# A helical minibinder for BH0976

The starting design is a 91-residue minibinder that lays its second and third helices against a helical surface of the BH0976 protein from Halalkalibacterium halodurans.

Target sequence: MSDYSSRINALNREIGVLNDAISVAQSRRQELAETRRQLVTGKSQLSTDKELIKKPETGEPGSIGTHASNHEGAERSMVLKGHEDLPVQVQEMIDAIDSERDRLQDRIDGHRRSISSKRNTIRHLRERQRIENARKGS

Starting binder: MLAEFIRAALELLSDPDTSLTELVSVLLALMRAFIASLRGGSGSIGRIFKLILFALERFNKKLNGDDPPPSVDRREESFEEYVEAIEKFEE

This is the structural model for those sequences.
Amino acid sequence: MSDYSSRINALNREIGVLNDAISVAQSRRQELAETRRQLVTGKSQLSTDKELIKKPETGEPGSIGTHASNHEGAERSMVLKGHEDLPVQVQEMIDAIDSERDRLQDRIDGHRRSISSKRNTIRHLRERQRIENARKGS
Amino acid sequence: MLAEFIRAALELLSDPDTSLTELVSVLLALMRAFIASLRGGSGSIGRIFKLILFALERFNKKLNGDDPPPSVDRREESFEEYVEAIEKFEE
């Protein structure tokens, strides 16, 4: 009869929870990798689009400053104050994704260490139970 | 044409179930539309810019995945107020 069975069962349930958490974090890291690729491609496209503005071979330069009304002047002033460089903003998004992917990896690594520790404890408890069963059965 | 694009972007950004990859796709399309509006002198630059800011806010909240579970009504109410402000500004 095992007095250790309840403790072993609890540890196995905890390992199951940790494995599920690892799977969720790994899936999230994969989603972030896909998003990162989109952003890298998008940054390159935005950089190309900006070069076309500097080279107005495809159309007339905009008349942004020549026909501004009070409404358009306020709208344009807000826009100019809001953002100066879209590829830089996209790079900040890439960096934020990289930081979050690293945080998720650290979480996975911690879960794996906890699982290893719990498996070691289970192995120890099973040995103790085997010894106790042999003593009582004799 | 641009009005249809802005409406489609707004619908996608207002959907709380929009995936991170869909959100980034819309955000990048808005950024490209912003640059194109600078070239063409479009009167919709302000609307596009405000949608970019909204999409960036949504991106950061979705990336962190740690937003408190706010009331769905409260989140929807705040977003609708932001949308109304953009539409009034453009009108």

Structures and binding outcomes here are all computed predictions, not measurements. Residues belong to the binder unless marked as the target's.

Helix 2 runs from Leu20, on target Thr35, through Met31 and Ile35, both on target Leu46 and Leu86, to Arg39, on target Ile53. Arg32 forms a salt bridge with target Asp49. Helix 3 contributes Phe49, Leu56, Phe59 and Leu63, among others. Each design is built from and compared with the reference, the best design so far, which is initially the starting binder.

## Leu63Lys

Adding Leu63Lys should make binding much weaker. Leu63, on helix 3, packs against target Leu32, Ala96, Ile97 and Glu100 and has a backbone hydrogen bond to target Arg28. With lysine, no reliable pose emerges. Burying a charge in this largely nonpolar patch is probably costly, even with a glutamate nearby.

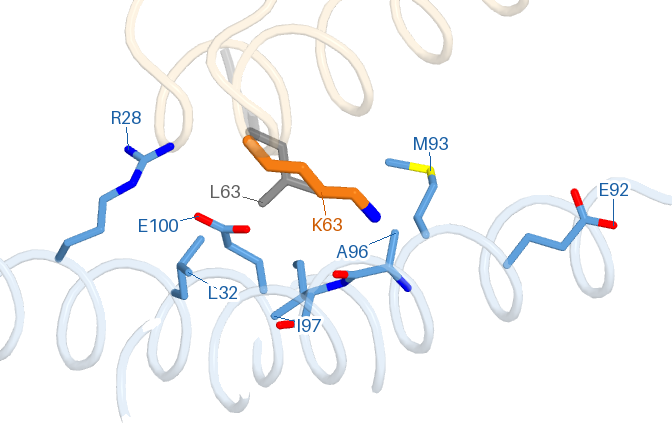
Leu63Lys laid onto the reference pose near target Leu32, Ala96, Ile97 and Glu100, with the old side chain gray, the new one orange and target residues blue. In every panel, a dashed line is a polar contact in that particular model; a bond that most other predictions lack is treated as absent in the text.

## Val24Leu/Arg39Glu/Phe59His

The predicted effect of Val24Leu/Arg39Glu/Phe59His on binding is detrimental. The binder docks differently: position 24 leaves target Thr35, Gln38 and Leu39 for target Gly82 and Leu86, and Glu39 loses the contact with target Ile53. Phe59 packs on target Met93 and Ile97, whereas the more polar His59 only grazes target Val79, His83 and Leu86. Any of the three could cause the move.

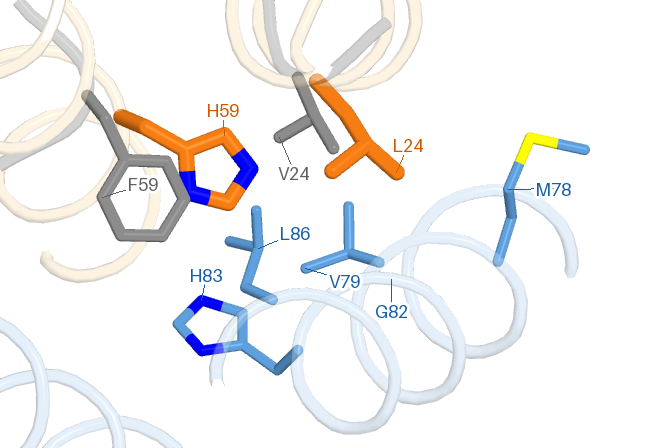
Val24Leu and Phe59His, with the reference laid onto the new pose, near target Val79, Gly82, His83 and Leu86.

## Thr21Lys

Predicted affinity is compromised by Thr21Lys. Both threonine and lysine at this helix 2 position make a backbone hydrogen bond to target Gln38, and the lysine finds no additional partner. The contacts do not explain the loss.

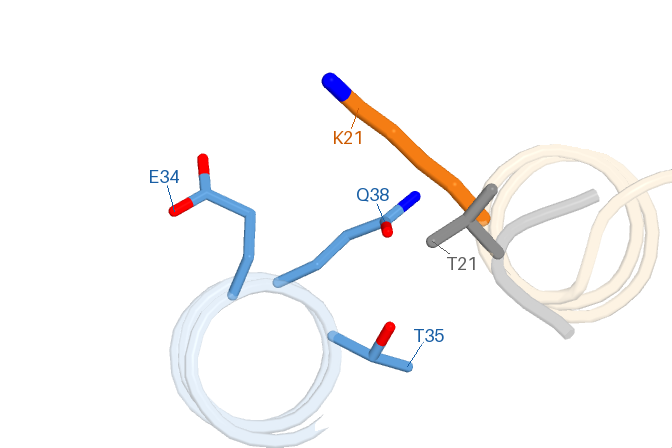
Thr21Lys beside target Glu34, Thr35 and Gln38.

## Leu20Tyr/Arg39Gln/Leu53Ala

For the Leu20Tyr/Arg39Gln/Leu53Ala variant, predicted binding deteriorates, and its placement is uncertain. In the reference, Leu20 rests on target Thr35 and Arg39 on target Ile53, while Leu53 makes no lasting target contact. Tyrosine may fit poorly, or alanine may loosen the binder's own packing, but the effects cannot be separated.

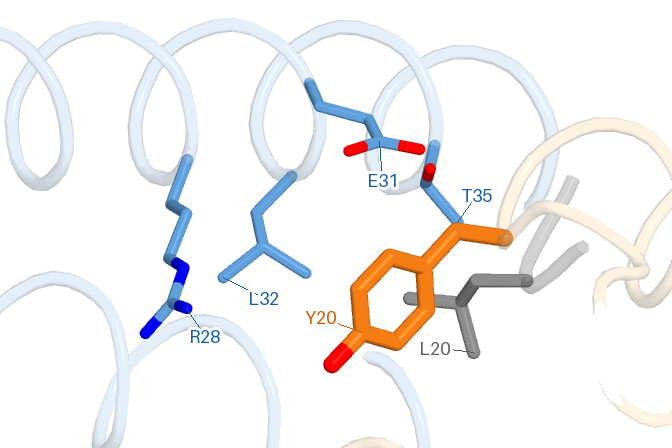
Leu20Tyr near target Arg28, Glu31, Leu32 and Thr35.

## Glu90Val

Glu90Val is expected to leave binding about unchanged. Glu90, near the binder's C-terminus, lies close to the like-charged target Glu75. Valine removes that pairing and makes no contact of its own, suggesting that the repulsion costs little. The starting binder remains the reference.

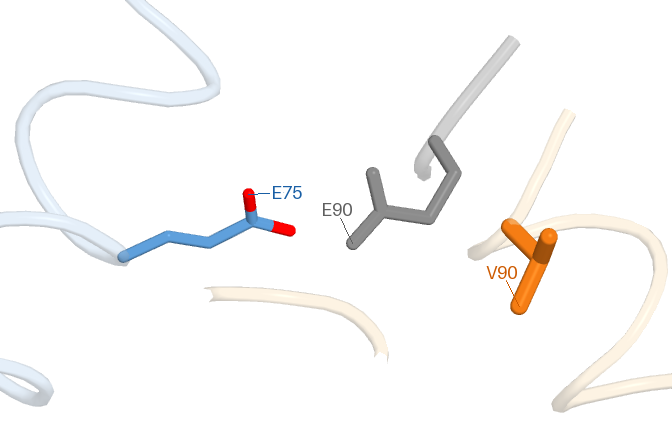
Glu90Val and target Glu75.

## Phe49Lys/Leu56Ile/Asp66Gly

In the prediction, Phe49Lys/Leu56Ile/Asp66Gly raises affinity. The pose shifts, and the packing of Phe49 on target Gly82 gives way to a glancing contact between Lys49 and target Val79. Ile56 keeps target Gln89 but loses target Met93, and loop position 66 stays off the interface. Thinner contacts do not account for the gain, and no one substitution can be credited. All three are carried forward in the new reference.

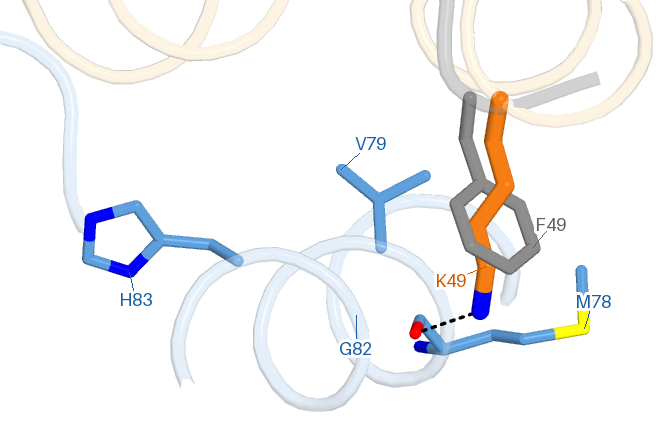
Phe49Lys near target Met78, Val79, Gly82 and His83.

## Arg39Lys/Gly43Glu/Leu63Phe

Adding Arg39Lys/Gly43Glu/Leu63Phe should weaken binding sharply. No dependable pose is found. In the reference, Arg39 packs on target Leu52 and Ile53, Gly43 sits in a loop without target contacts, and Leu63 fills its nonpolar patch. Phenylalanine may be too bulky for that patch, though losing a flexible loop glycine could also matter.

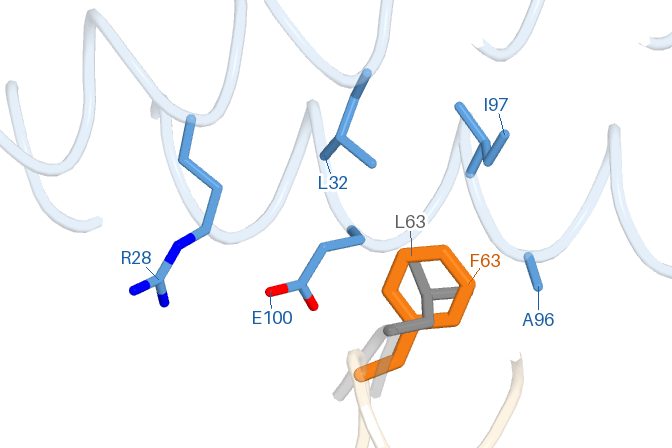
Leu63Phe among target Arg28, Leu32, Ala96, Ile97 and Glu100.

## Thr21Val

The computed effect of Thr21Val on binding is strongly detrimental. Thr21 has its backbone hydrogen bond to target Gln38, but the valine design cannot be placed with confidence. Valine is nearly threonine's shape without the hydroxyl, so this spot may prefer a polar side chain, although the earlier lysine shows that polarity alone is not enough.

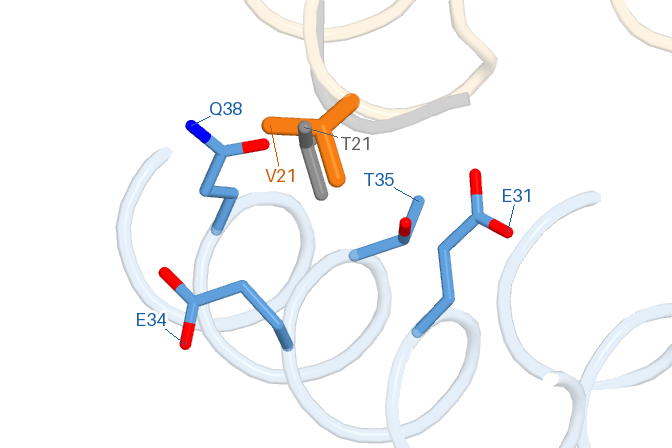
Thr21Val beside target Glu31, Glu34, Thr35 and Gln38.

## Ile35Val/Ser37Ala/Leu38Ile

Predicted affinity is severely compromised by Ile35Val/Ser37Ala/Leu38Ile, and the pose becomes unreliable. In the reference, Ile35 packs on target Asp49, Ile53 and Leu86, Leu38 on target Ile53 and His83, and Ser37 on no target residue. A shorter side chain at 35 and a β-branched one at 38 could each spoil the fit of helix 2.

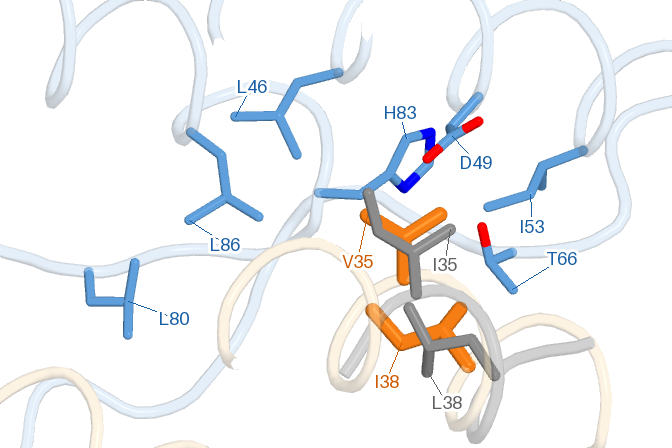
Ile35Val and Leu38Ile near target Leu46, Asp49, Ile53, His83 and Leu86.

## Leu38Ser

For the Leu38Ser variant, modelled binding improves. Leucine packs against target Ile53 and His83, whereas serine only brushes them, and the pose shifts. A polar residue may suit the neighboring histidine better, or removing leucine may let helix 2 settle. This design becomes the reference.

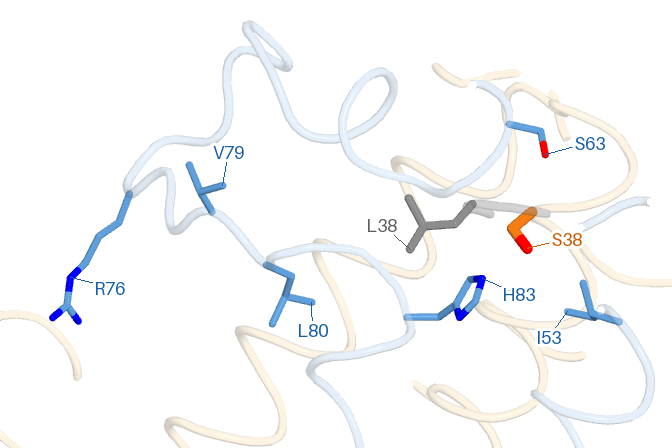
Leu38Ser near target Ile53, Val79, Leu80 and His83.

## Asp67Asn

Asp67Asn is expected to leave binding much as it is. Neither residue at this loop position holds a target contact. The pose shifts and Ser38 gains packing on target Val79, without evident benefit, so the substitution is not kept.

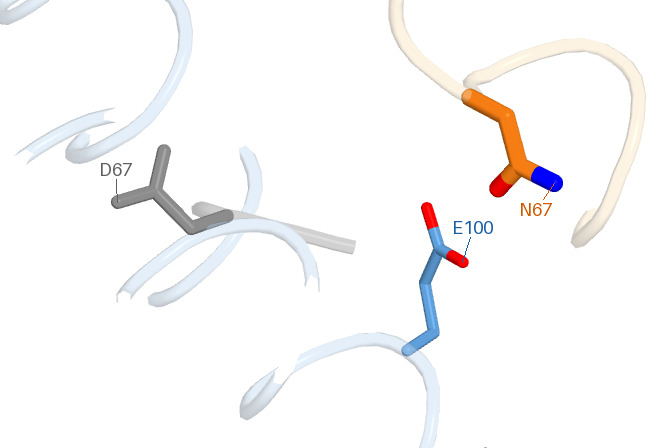
Asp67Asn, with the reference laid onto the new pose, and target Glu100.

## Arg75Gln

In the prediction, Arg75Gln keeps affinity about level. Position 75, on helix 4, is away from the target before and after a shift in pose, which probably explains why its charge matters little. The reference stands.

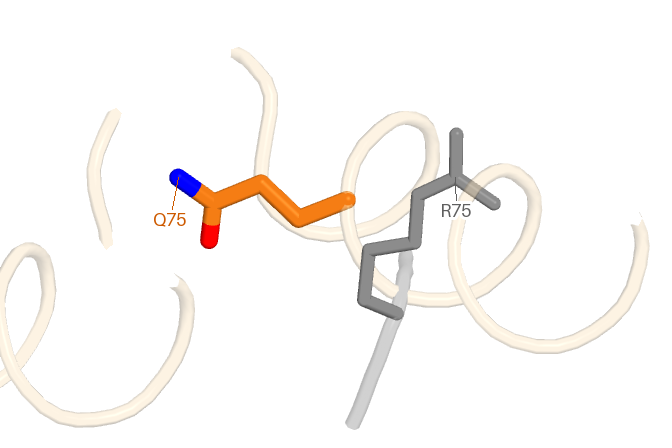
Arg75Gln, with the reference laid onto the new pose and no target residue close enough to draw.

## Arg39Gly/Lys50Tyr/Arg75Ala

Adding Arg39Gly/Lys50Tyr/Arg75Ala should make little difference to binding. The pose shifts and glycine gives up the packing of Arg39 on target Ile53, while positions 50 and 75 remain out of contact. The arginine's contact appears dispensable, unless the other changes compensate. None of the three is kept.

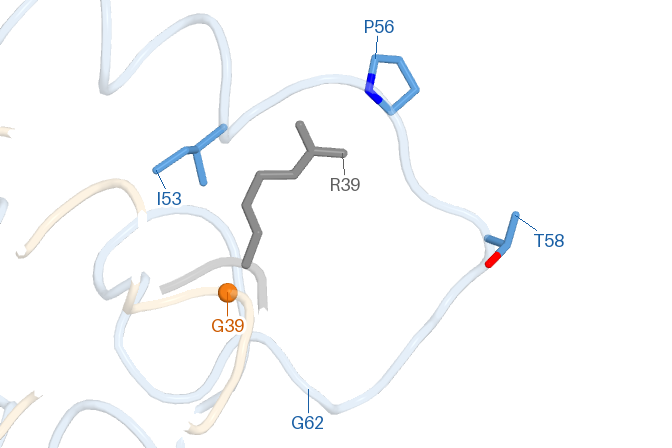
Arg39Gly near target Ile53, Pro56, Thr58 and Gly62.

## Ser38His/Lys50Ala/Glu57Lys

The predicted effect of Ser38His/Lys50Ala/Glu57Lys on binding is neutral. In a shifted pose, His38 packs on target His83, which serine only skims. Positions 50 and 57 make no steady contact either way. Tolerance of histidine hints that polarity matters more than small size at 38. The reference is unchanged.

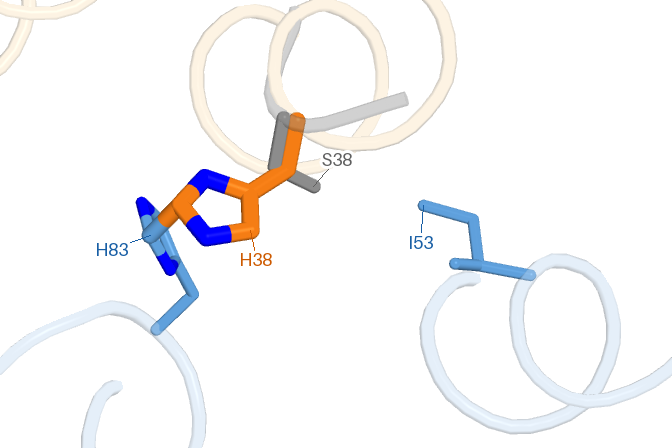
Ser38His beside target Ile53 and His83.

## Leu20Ala

Predicted affinity falls steeply with Leu20Ala. Alanine loses the packing of leucine on target Thr35, and the binder adopts a different pose. Leu20 probably anchors this end of helix 2, a job for which a methyl group is too short.

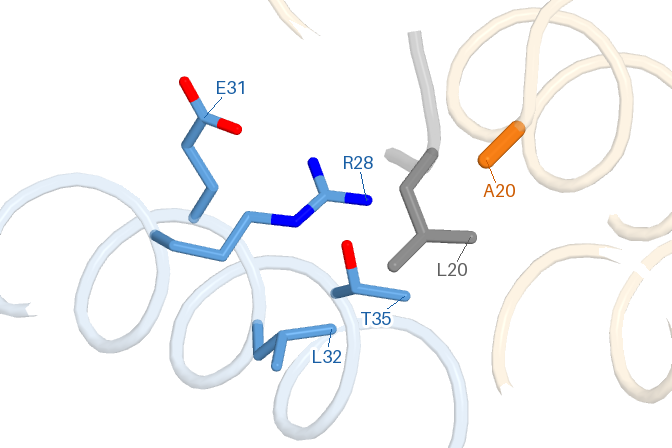
Leu20Ala near target Arg28, Glu31, Leu32 and Thr35.

## Phe59Met

For the Phe59Met variant, predicted binding deteriorates greatly, with no trustworthy pose. Phe59 lies against target Met93 and Ile97. Methionine is also nonpolar but is slimmer and more flexible, so the site seems to need a broad, rigid, hydrophobic ring. The earlier design containing His59 is consistent with this.

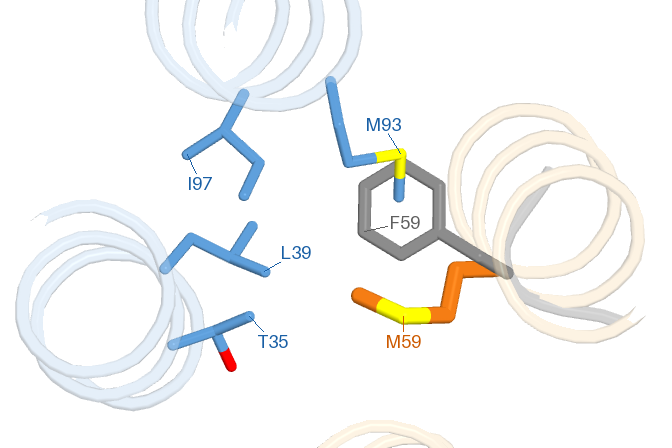
Phe59Met near target Thr35, Leu39, Met93 and Ile97.

## Leu13Ile/Thr21Lys/Leu27Ile

Leu13Ile/Thr21Lys/Leu27Ile is expected to strengthen binding. Lys21 gives up the packing of threonine on target Thr35 and Gln38, keeps the backbone hydrogen bond and forms a salt bridge with target Glu34. Ile27 stays on target Met93, and Ile13, on helix 1, is off the interface. As the pose shifts, Leu28 gains packing on target Gln38, Ile35 reaches target Lys50, and Ser38 hydrogen-bonds to target His83.

On the starting binder, Thr21Lys alone forms no salt bridge and lowers predicted affinity, so its value probably depends on the surrounding sequence and pose. The gain belongs to the three substitutions together, and all are kept.

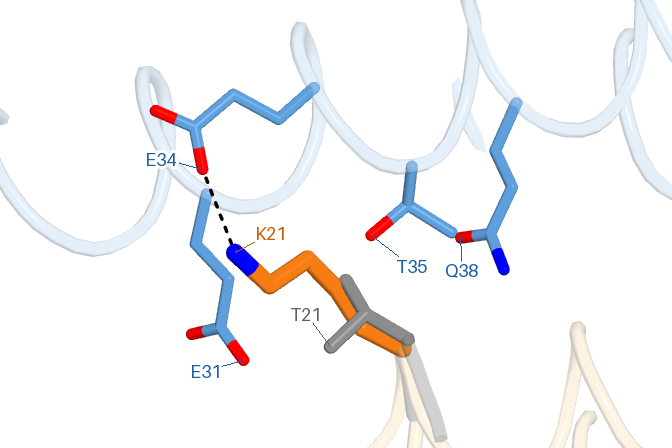
Thr21Lys beside target Glu31, Glu34, Thr35 and Gln38.

## The resulting design

That last design is the best overall, with a confidently modelled interface and much better predicted binding than the start. It carries Leu13Ile/Thr21Lys/Leu27Ile/Leu38Ser/Phe49Lys/Leu56Ile/Asp66Gly. In its complex, Lys49 also forms a salt bridge with target Asp85, and Ser25 hydrogen-bonds to target Gln38.

Final binder: MLAEFIRAALELISDPDTSLKELVSVILALMRAFIASSRGGSGSIGRIKKLILFAIERFNKKLNGGDPPPSVDRREESFEEYVEAIEKFEE

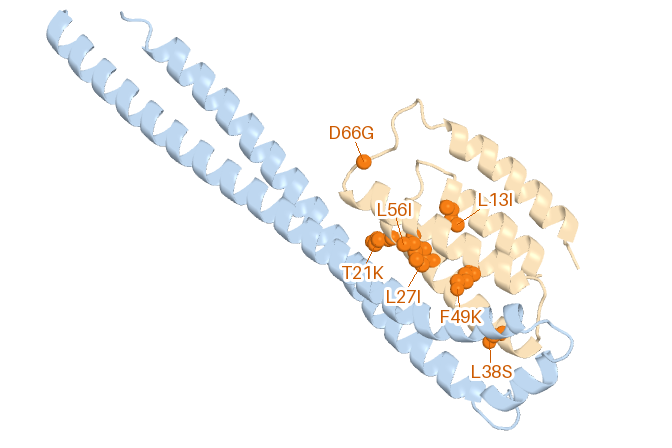
The whole final complex, with the target pale blue, the binder pale orange and side chains that differ from the start as orange spheres.

## What the target wants

The predictions favor well-fitted nonpolar side chains along helices 2 and 3. Single substitutions give the clearest support to Leu20 on target Thr35, Phe59 on target Met93 and Ile97, and Leu63 among target Leu32, Ala96 and Ile97. Val24, Met31 and Ile35 also pack extensively, though none is tested alone.

Around this core, the predictions favor polar residues, notably serine at 38 beside target His83. The best model pairs Lys21, Arg32 and Lys49 with target Glu34, Asp49 and Asp85, respectively, but the individual worth of these salt bridges is unknown.

The predictions argue against shortening Leu20, replacing the ring of Phe59, putting lysine at 63 or using valine at 21. Substitutions at the peripheral positions 67, 75 and 90 offer little.